Substitutions in an antibody against a Eubacterium carrier domain-containing protein

The target is a carrier domain-containing protein from Eubacterium sp.: MDKIYDILRRIKDMEYSEETKLFSSGIMDSFDMVMLVNLLMDEYKIKVSPAHINLENFDTPKKINDYLSRRSPLPLNQV

The starting antibody Fv, numbered sequentially along its heavy (H:) and light (L:) chains, is: VH: EVQLQESGTELVKPGASVKISCKASGYTFTGYEIHWVKQRPEQGLEWIGYINMLSGRTKYNEKFKVKATLTADQSSSTAYMQLNSLTSEDSAVYFCKRHPILEPFSDYWGQGTTLTVSS VL: DIELTQSPSSLSASLGGKVTITCKASQDAGIFMGWYQHKPGKGPRLLIHYTDRLYPGIPSRFRGSGSGRDYSFSISNLEGGDIATYYCLQLNRGITFGGGTKLEIK

The two are predicted to dock like this:
Amino acid sequence: MDKIYDILRRIKDMEYSEETKLFSSGIMDSFDMVMLVNLLMDEYKIKVSPAHINLENFDTPKKINDYLSRRSPLPLNQV
Amino acid sequence: EVQLQESGTELVKPGASVKISCKASGYTFTGYEIHWVKQRPEQGLEWIGYINMLSGRTKYNEKFKVKATLTADQSSSTAYMQLNSLTSEDSAVYFCKRHPILEPFSDYWGQGTTLTVSS
Amino acid sequence: DIELTQSPSSLSASLGGKVTITCKASQDAGIFMGWYQHKPGKGPRLLIHYTDRLYPGIPSRFRGSGSGRDYSFSISNLEGGDIATYYCLQLNRGITFGGGTKLEIK
């Protein structure tokens, strides 16, 4: 979605498509990955499990969007 | 099983250069970074920089940008760090570590290369 | 960059005891805090990653906690093999290590 592209441009200002390989291409490094995870947690109010940080979930904007659609809001604010 | 084998101990004179190697085995070469860390007893651990083993892209700690040059040889799965204009401040143990891009914490470290710069 | 102030710089403790090491970050380190054990002649060994998660194969007597700028690490039921230097590490903004804590066991 547009919000994902805005987050990605804040990390590295370039044009993205839903199929752009972010990490496997070498466009983004491990430092960019940390920033991405932090921004996603803040902007989407979610908790990202370390086990979910992989190419299957994170290597393209489409994969990130699909991952976020499977996530619920951070439950700690409810308790 | 991932293994990182560093070059052996080096004794060098001030003003010289040295090239330290870090050979990776047991995993595919692509999709990871080799990071370099300097260890001295009084200064602890300092991050030097990394090289992406697929693209050759590098990033350096500003403190080491002139001192260190990182290169890679994909055909041998070996990363190199050249240290220039050696002084006694460069005497240290130098570690390489393998860092899959999406795994920011890593337990894949070389055994360390001890560099001694003596006048 | 985030500076890490690790305390204390050295410890002496008894076998079977417990020690606590702290790491104060100059800025929010988020979930990206780790703890390493280092013994001479070997590469550092990862004990705790993502602030409070045991790395696979690490005994539960090692524990991490914290958030924001204040992080703690503890070792319970101290063994002779725990004699080492311990470092905190942050990955939230660049890569920075704490100054280290030398642990001796009597």

All structures here, and all verdicts on whether binding rises, falls or holds, are computed rather than measured.

Should we worry about L to G at position H:54? Result: No, predicted binding stays about the same. In CDR-H2, the leucine only grazes the target's S24, and glycine makes no lasting contact, so there seems little to lose. The starting design remains the running best.

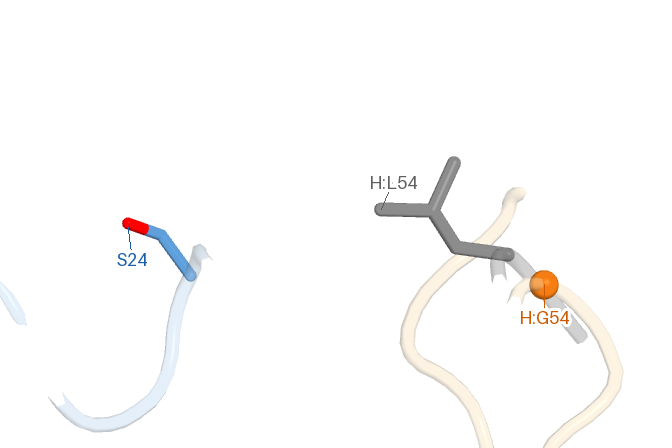
L to G at H:54 near S24, with the old side chain gray, the new one orange and target residues blue. Throughout, dashed lines are the polar contacts of just the one model drawn; some don't hold up in repeat predictions, and the text doesn't count them.

Would G to M at position L:94 make the binder better? Result: Probably not; predicted binding looks unchanged. Methionine brings a long, greasy side chain to CDR-L3, yet it brushes the target's F31 as lightly as glycine does. It is not kept.

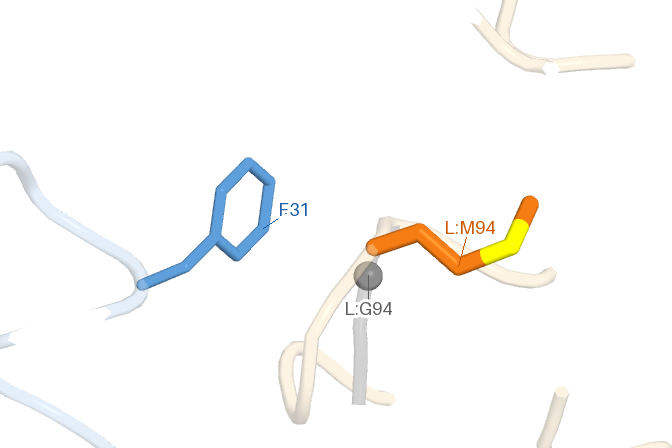
G to M at L:94, with the target's F31.

How does E to F at position H:33 fare against the running best? Result: It is predicted to fare worse. This CDR-H1 glutamate hydrogen-bonds to the side chain and backbone of the target's S30. Phenylalanine cannot do that and rests against the target's D29, which loses its salt bridge to H:R57. A nonpolar ring seems ill suited to this polar spot, and the glutamate stays.

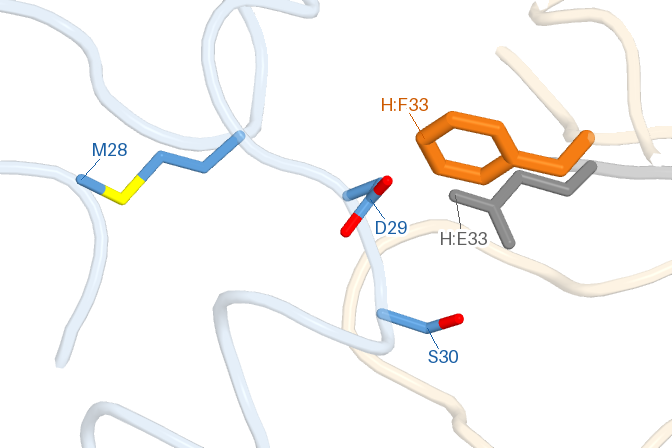
E to F at H:33, with the target's M28, D29 and S30.

After E to Q at position H:103, how well does the antibody bind? Result: Better than before, by prediction. The CDR-H3 glutamate has no stable partner, whereas glutamine hydrogen-bonds to the backbone of the target's P50 and I53. Its amide can donate to backbone carbonyls, as a carboxylate cannot, which probably explains the gain. Elsewhere, H:T30 meets the target's S24, and L:Y50 leaves the target's I53. This becomes the running best.

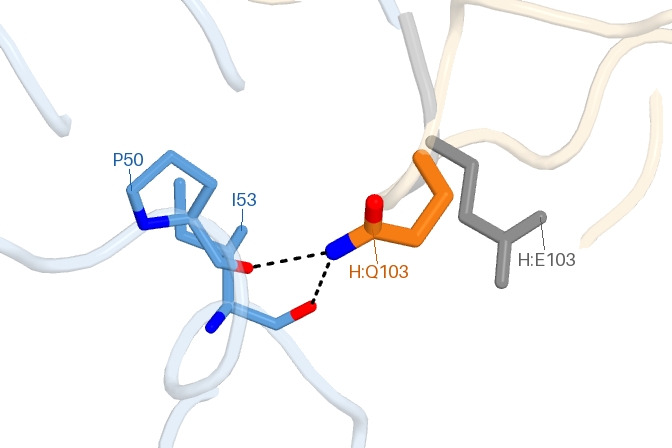
E to Q at H:103, with the target's P50 and I53.

Were the binder to carry K to W at position H:59 and F to L at position L:32, how would it fare? Result: Far worse, in the prediction. In CDR-H2, tryptophan keeps the lysine's contact with the target's F31 but forfeits its salt bridge to D29. In CDR-L1, leucine reaches the target's V34 but no longer V37. H:Q103 also loses its bond to the target's P50. Either substitution could be responsible, and neither is kept.

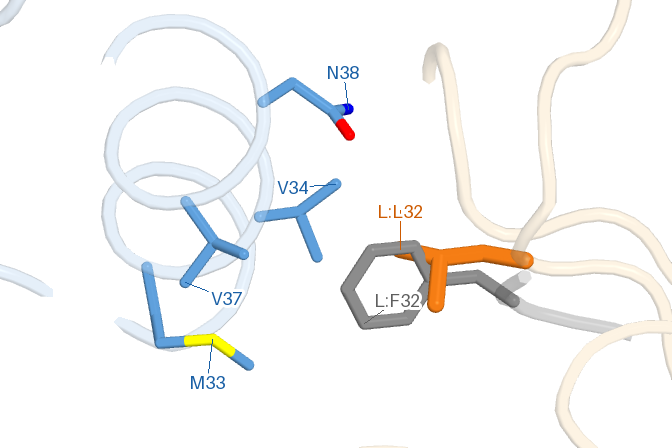
F to L at L:32, with the target's M33, V34, V37 and N38.

Which way does binding move with E to R at position H:33, N to T at H:52 and L to F at H:102? Result: Sharply downward, as modelled. Arginine removes a like charge beside the target's D29, but gives up the hydrogen bonds to S30. Threonine loses a faint touch on the target's G26. Phenylalanine keeps the leucine's contacts and adds the target's F58. The lost S30 bonds are a plausible cause, though this step cannot separate the substitutions. All are dropped.

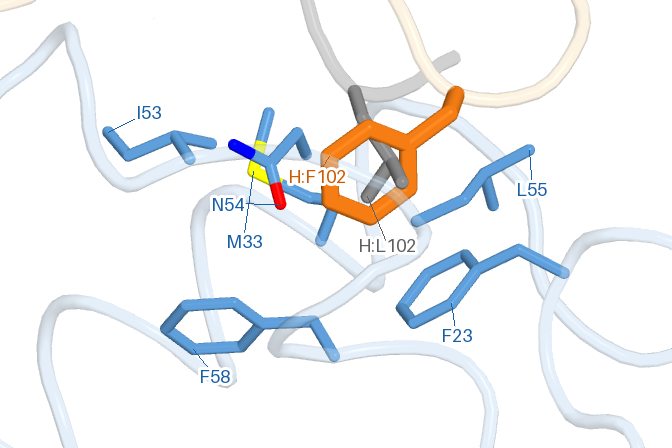
L to F at H:102, with the target's F23, M33, I53, N54, L55 and F58.

Is there cause for concern in I to V at position H:101 with L to V at H:102? Result: No, the pair seems to leave predicted binding alone. The shorter CDR-H3 side chains let go of the target's S30 and I53 respectively, while L:Y50 regains I53. Both still lie against the target's F23, and H:V102 keeps M33, N54 and L55, apparently enough nonpolar cover. The running best stands.

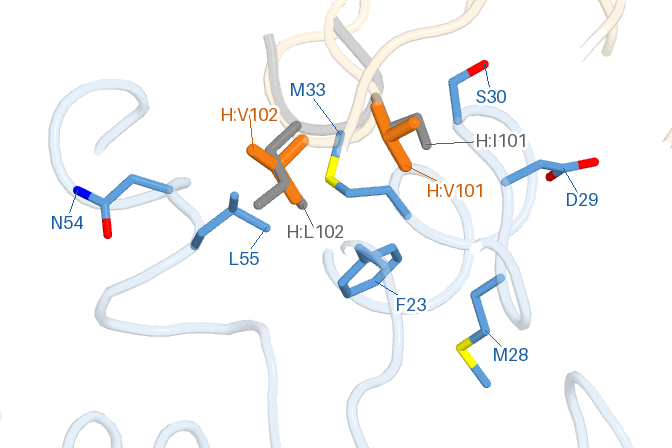
I to V at H:101 and L to V at H:102, with target residues including F23, S30, M33 and L55.

Would E to Y at position H:33 with I to V at L:95 improve the binder? Result: Probably not; predicted binding looks worse. Tyrosine bonds to the backbone of the target's M28 and leans on D29, but the S30 bonds go, as do H:I101's contacts with D29 and S30. Valine in CDR-L3 still meets the target's F31. Given the phenylalanine result, H:33 is the likelier cause. Neither is kept.

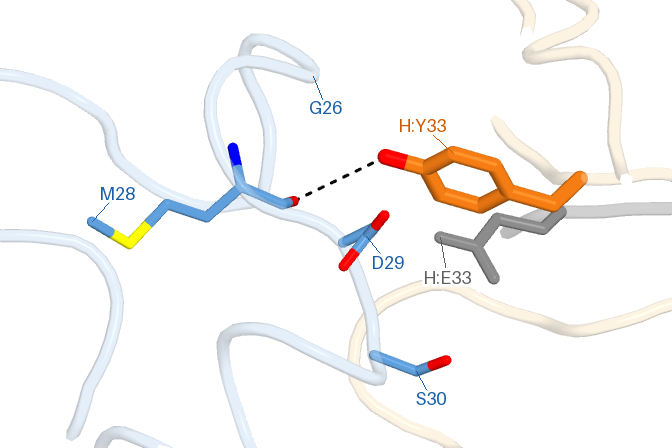
E to Y at H:33, with the target's G26, M28, D29 and S30.

How does I to Y at position L:31 with F to W at L:32 compare with the running best? Result: It is predicted to fare better. Where isoleucine only skims the target's V48, tyrosine hydrogen-bonds to that residue's backbone and rests on P50. Tryptophan keeps the target's V34 and V37, adds M33 and N38, and hydrogen-bonds to N38. Rings bearing a polar group appear to suit this mixed surface, though the credit cannot be divided here. The pair enters the running best.

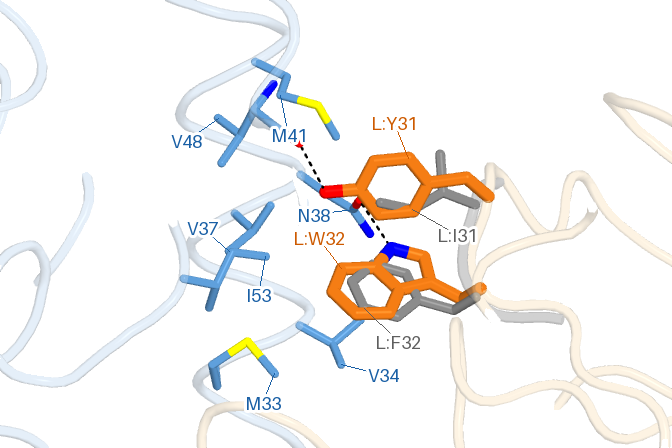
I to Y at L:31 and F to W at L:32, with target residues including M33, V34, V37, N38 and V48.

After L to P at position H:102, W to L at L:32 and I to L at L:95, how well does the antibody bind? Result: Far less well, by prediction. Proline touches the same target residues as before, and L:95 still meets the target's F31. But L:32 retains only the target's V34, and H:H99 loses a hydrogen bond to the target's S30. The missing ring may matter, as may proline's constraint on the loop. None is carried forward.

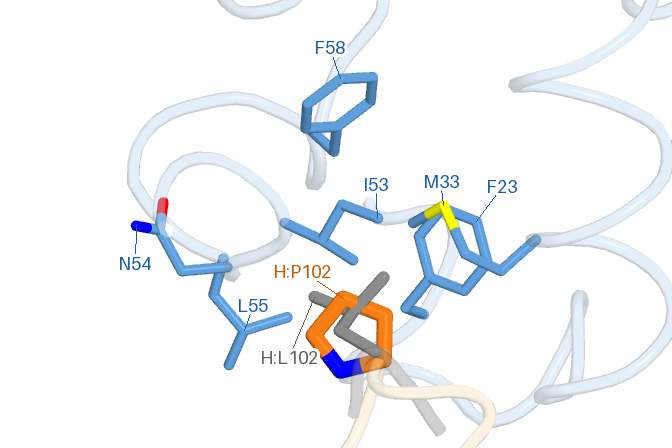
L to P at H:102, with the target's F23, M33, I53, N54, L55 and F58.

Were the binder to carry only W to Q at position L:32, how would it fare? Result: Worse, in the prediction. Glutamine could in principle bond to the target's N38, yet it merely grazes V34, and the H:H99 bond to the target's S30 disappears. A flexible polar side chain seems a poor cover for this largely nonpolar helix face. Tryptophan stays.

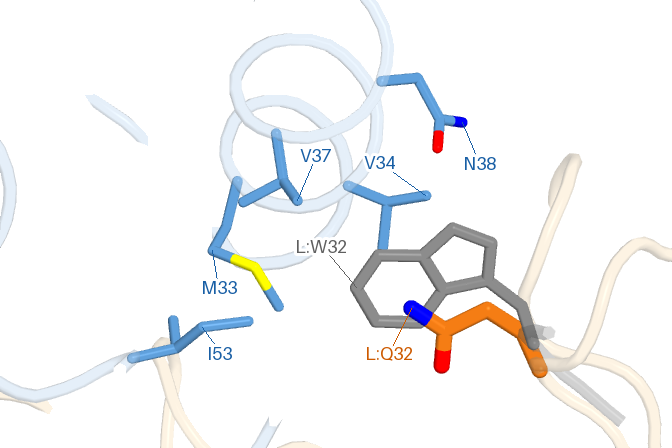
W to Q at L:32, with the target's M33, V34, V37, N38 and I53.

Which way does binding move with W to Y at position L:32? Result: As modelled, it stays roughly flat. Tyrosine keeps only the target's V34, and the H:H99 bond again goes, so the contacts do not explain the tie. An aromatic ring here may matter more than the bond to the target's N38. The running best keeps tryptophan.

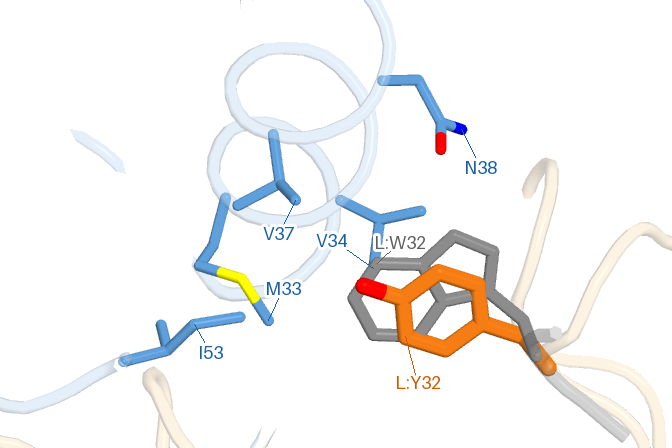
W to Y at L:32, with the target's M33, V34, V37, N38 and I53.

Should we worry about S to T at position H:55, R to L at L:53 and I to L at L:95? Result: No, together they are predicted to enhance binding. In CDR-H2, threonine lightly touches the target's S25 and G26, where serine has no regular contact. In CDR-L2, leucine replaces arginine against the target's P50, arguably a better match for that nonpolar ring. L:95 stays on the target's F31, now joined by H:H35, and L:Y31 gains the target's K47. No substitution can claim the gain alone, and all three enter the running best.

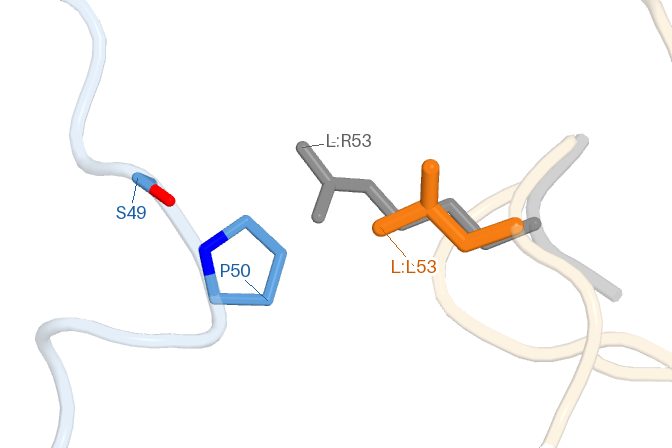
R to L at L:53, with the target's S49 and P50.

Would I to Y at position H:101 with L to V at H:102 make the binder better? Result: Probably not; predicted binding looks far worse. Tyrosine keeps the target's F23 but trades D29 and S30 for S24, while valine again loses I53. H:E33 and H:R57 also lose packing against the target's S30 and D29 respectively. Since H:V102 is tolerated beside H:V101 in an earlier step, suspicion falls on the bulky tyrosine. Both are discarded.

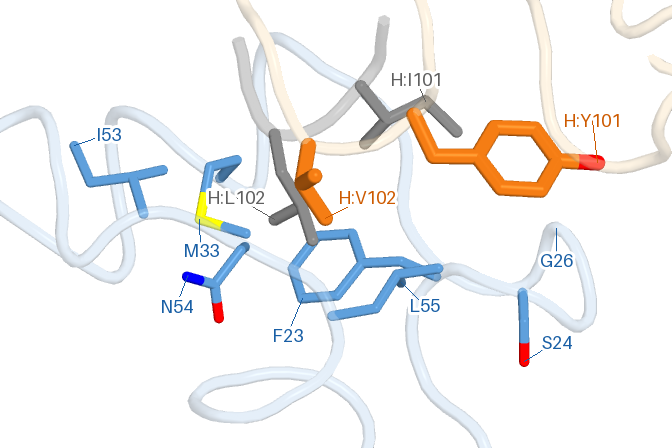
I to Y at H:101 and L to V at H:102, with target residues including F23, S24, M33 and I53.

How does Y to F at position L:31 with W to Y at L:32 fare against the running best? Result: It is predicted to fare worse. Without the hydroxyl, L:31 keeps the target's P50 but loses M41, K47 and the bond to V48's backbone. L:Y32 again holds only the target's V34. That substitution alone is about neutral in an earlier design, so the missing hydroxyl is the likelier cause. Neither is kept.

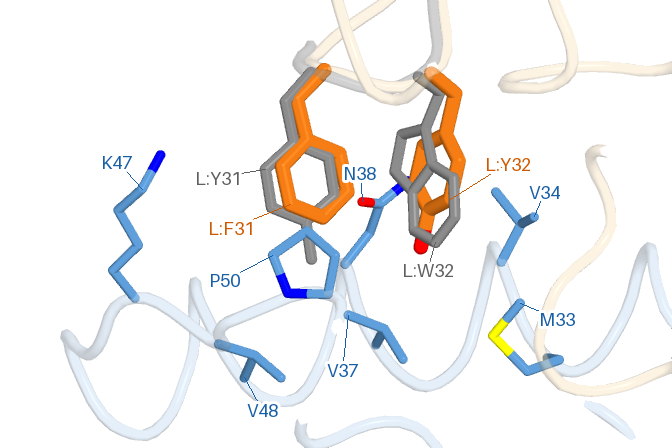
Y to F at L:31 and W to Y at L:32, with target residues including V34, N38, K47, V48 and P50.

The best design overall carries H:T55, H:Q103, L:Y31, L:W32, L:L53 and L:L95. It is predicted to bind far better than the start, with a confidently modelled interface.

Its sequence is: VH: EVQLQESGTELVKPGASVKISCKASGYTFTGYEIHWVKQRPEQGLEWIGYINMLTGRTKYNEKFKVKATLTADQSSSTAYMQLNSLTSEDSAVYFCKRHPILQPFSDYWGQGTTLTVSS VL: DIELTQSPSSLSASLGGKVTITCKASQDAGYWMGWYQHKPGKGPRLLIHYTDLLYPGIPSRFRGSGSGRDYSFSISNLEGGDIATYYCLQLNRGLTFGGGTKLEIK

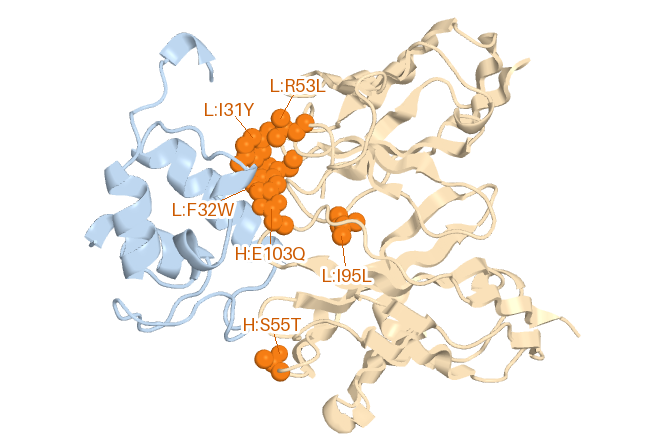
The final complex, with the target pale blue, the binder pale orange and side chains that differ from the start as orange spheres.

What, then, does this target want? Around its D29 and S30, the predictions favor a polar network: H:E33 and H:H99 bonding to S30, H:Y50 bonding to D29, and positive H:R57 and H:K59 forming salt bridges with it. Beside this, the target's F31 is covered by residues including H:H35, H:W47 and an aliphatic L:95.

Over the target's F23, M33 and L55, they favor modest aliphatic side chains at H:101 and H:102. The backbone of its P50 and I53 suits a neutral amide at H:103, and leucine at L:53 fits against P50. Along its surface from V34 to V48, the predicted preference is tyrosine at L:31 and an aromatic ring at L:32, with L:N92 bonding to N38.

The predictions disfavor phenylalanine at H:33 and glutamine at L:32. With less certainty, because they appear only in combinations, they also argue against arginine or tyrosine at H:33, tryptophan at H:59, tyrosine at H:101, proline at H:102, phenylalanine at L:31 and leucine at L:32.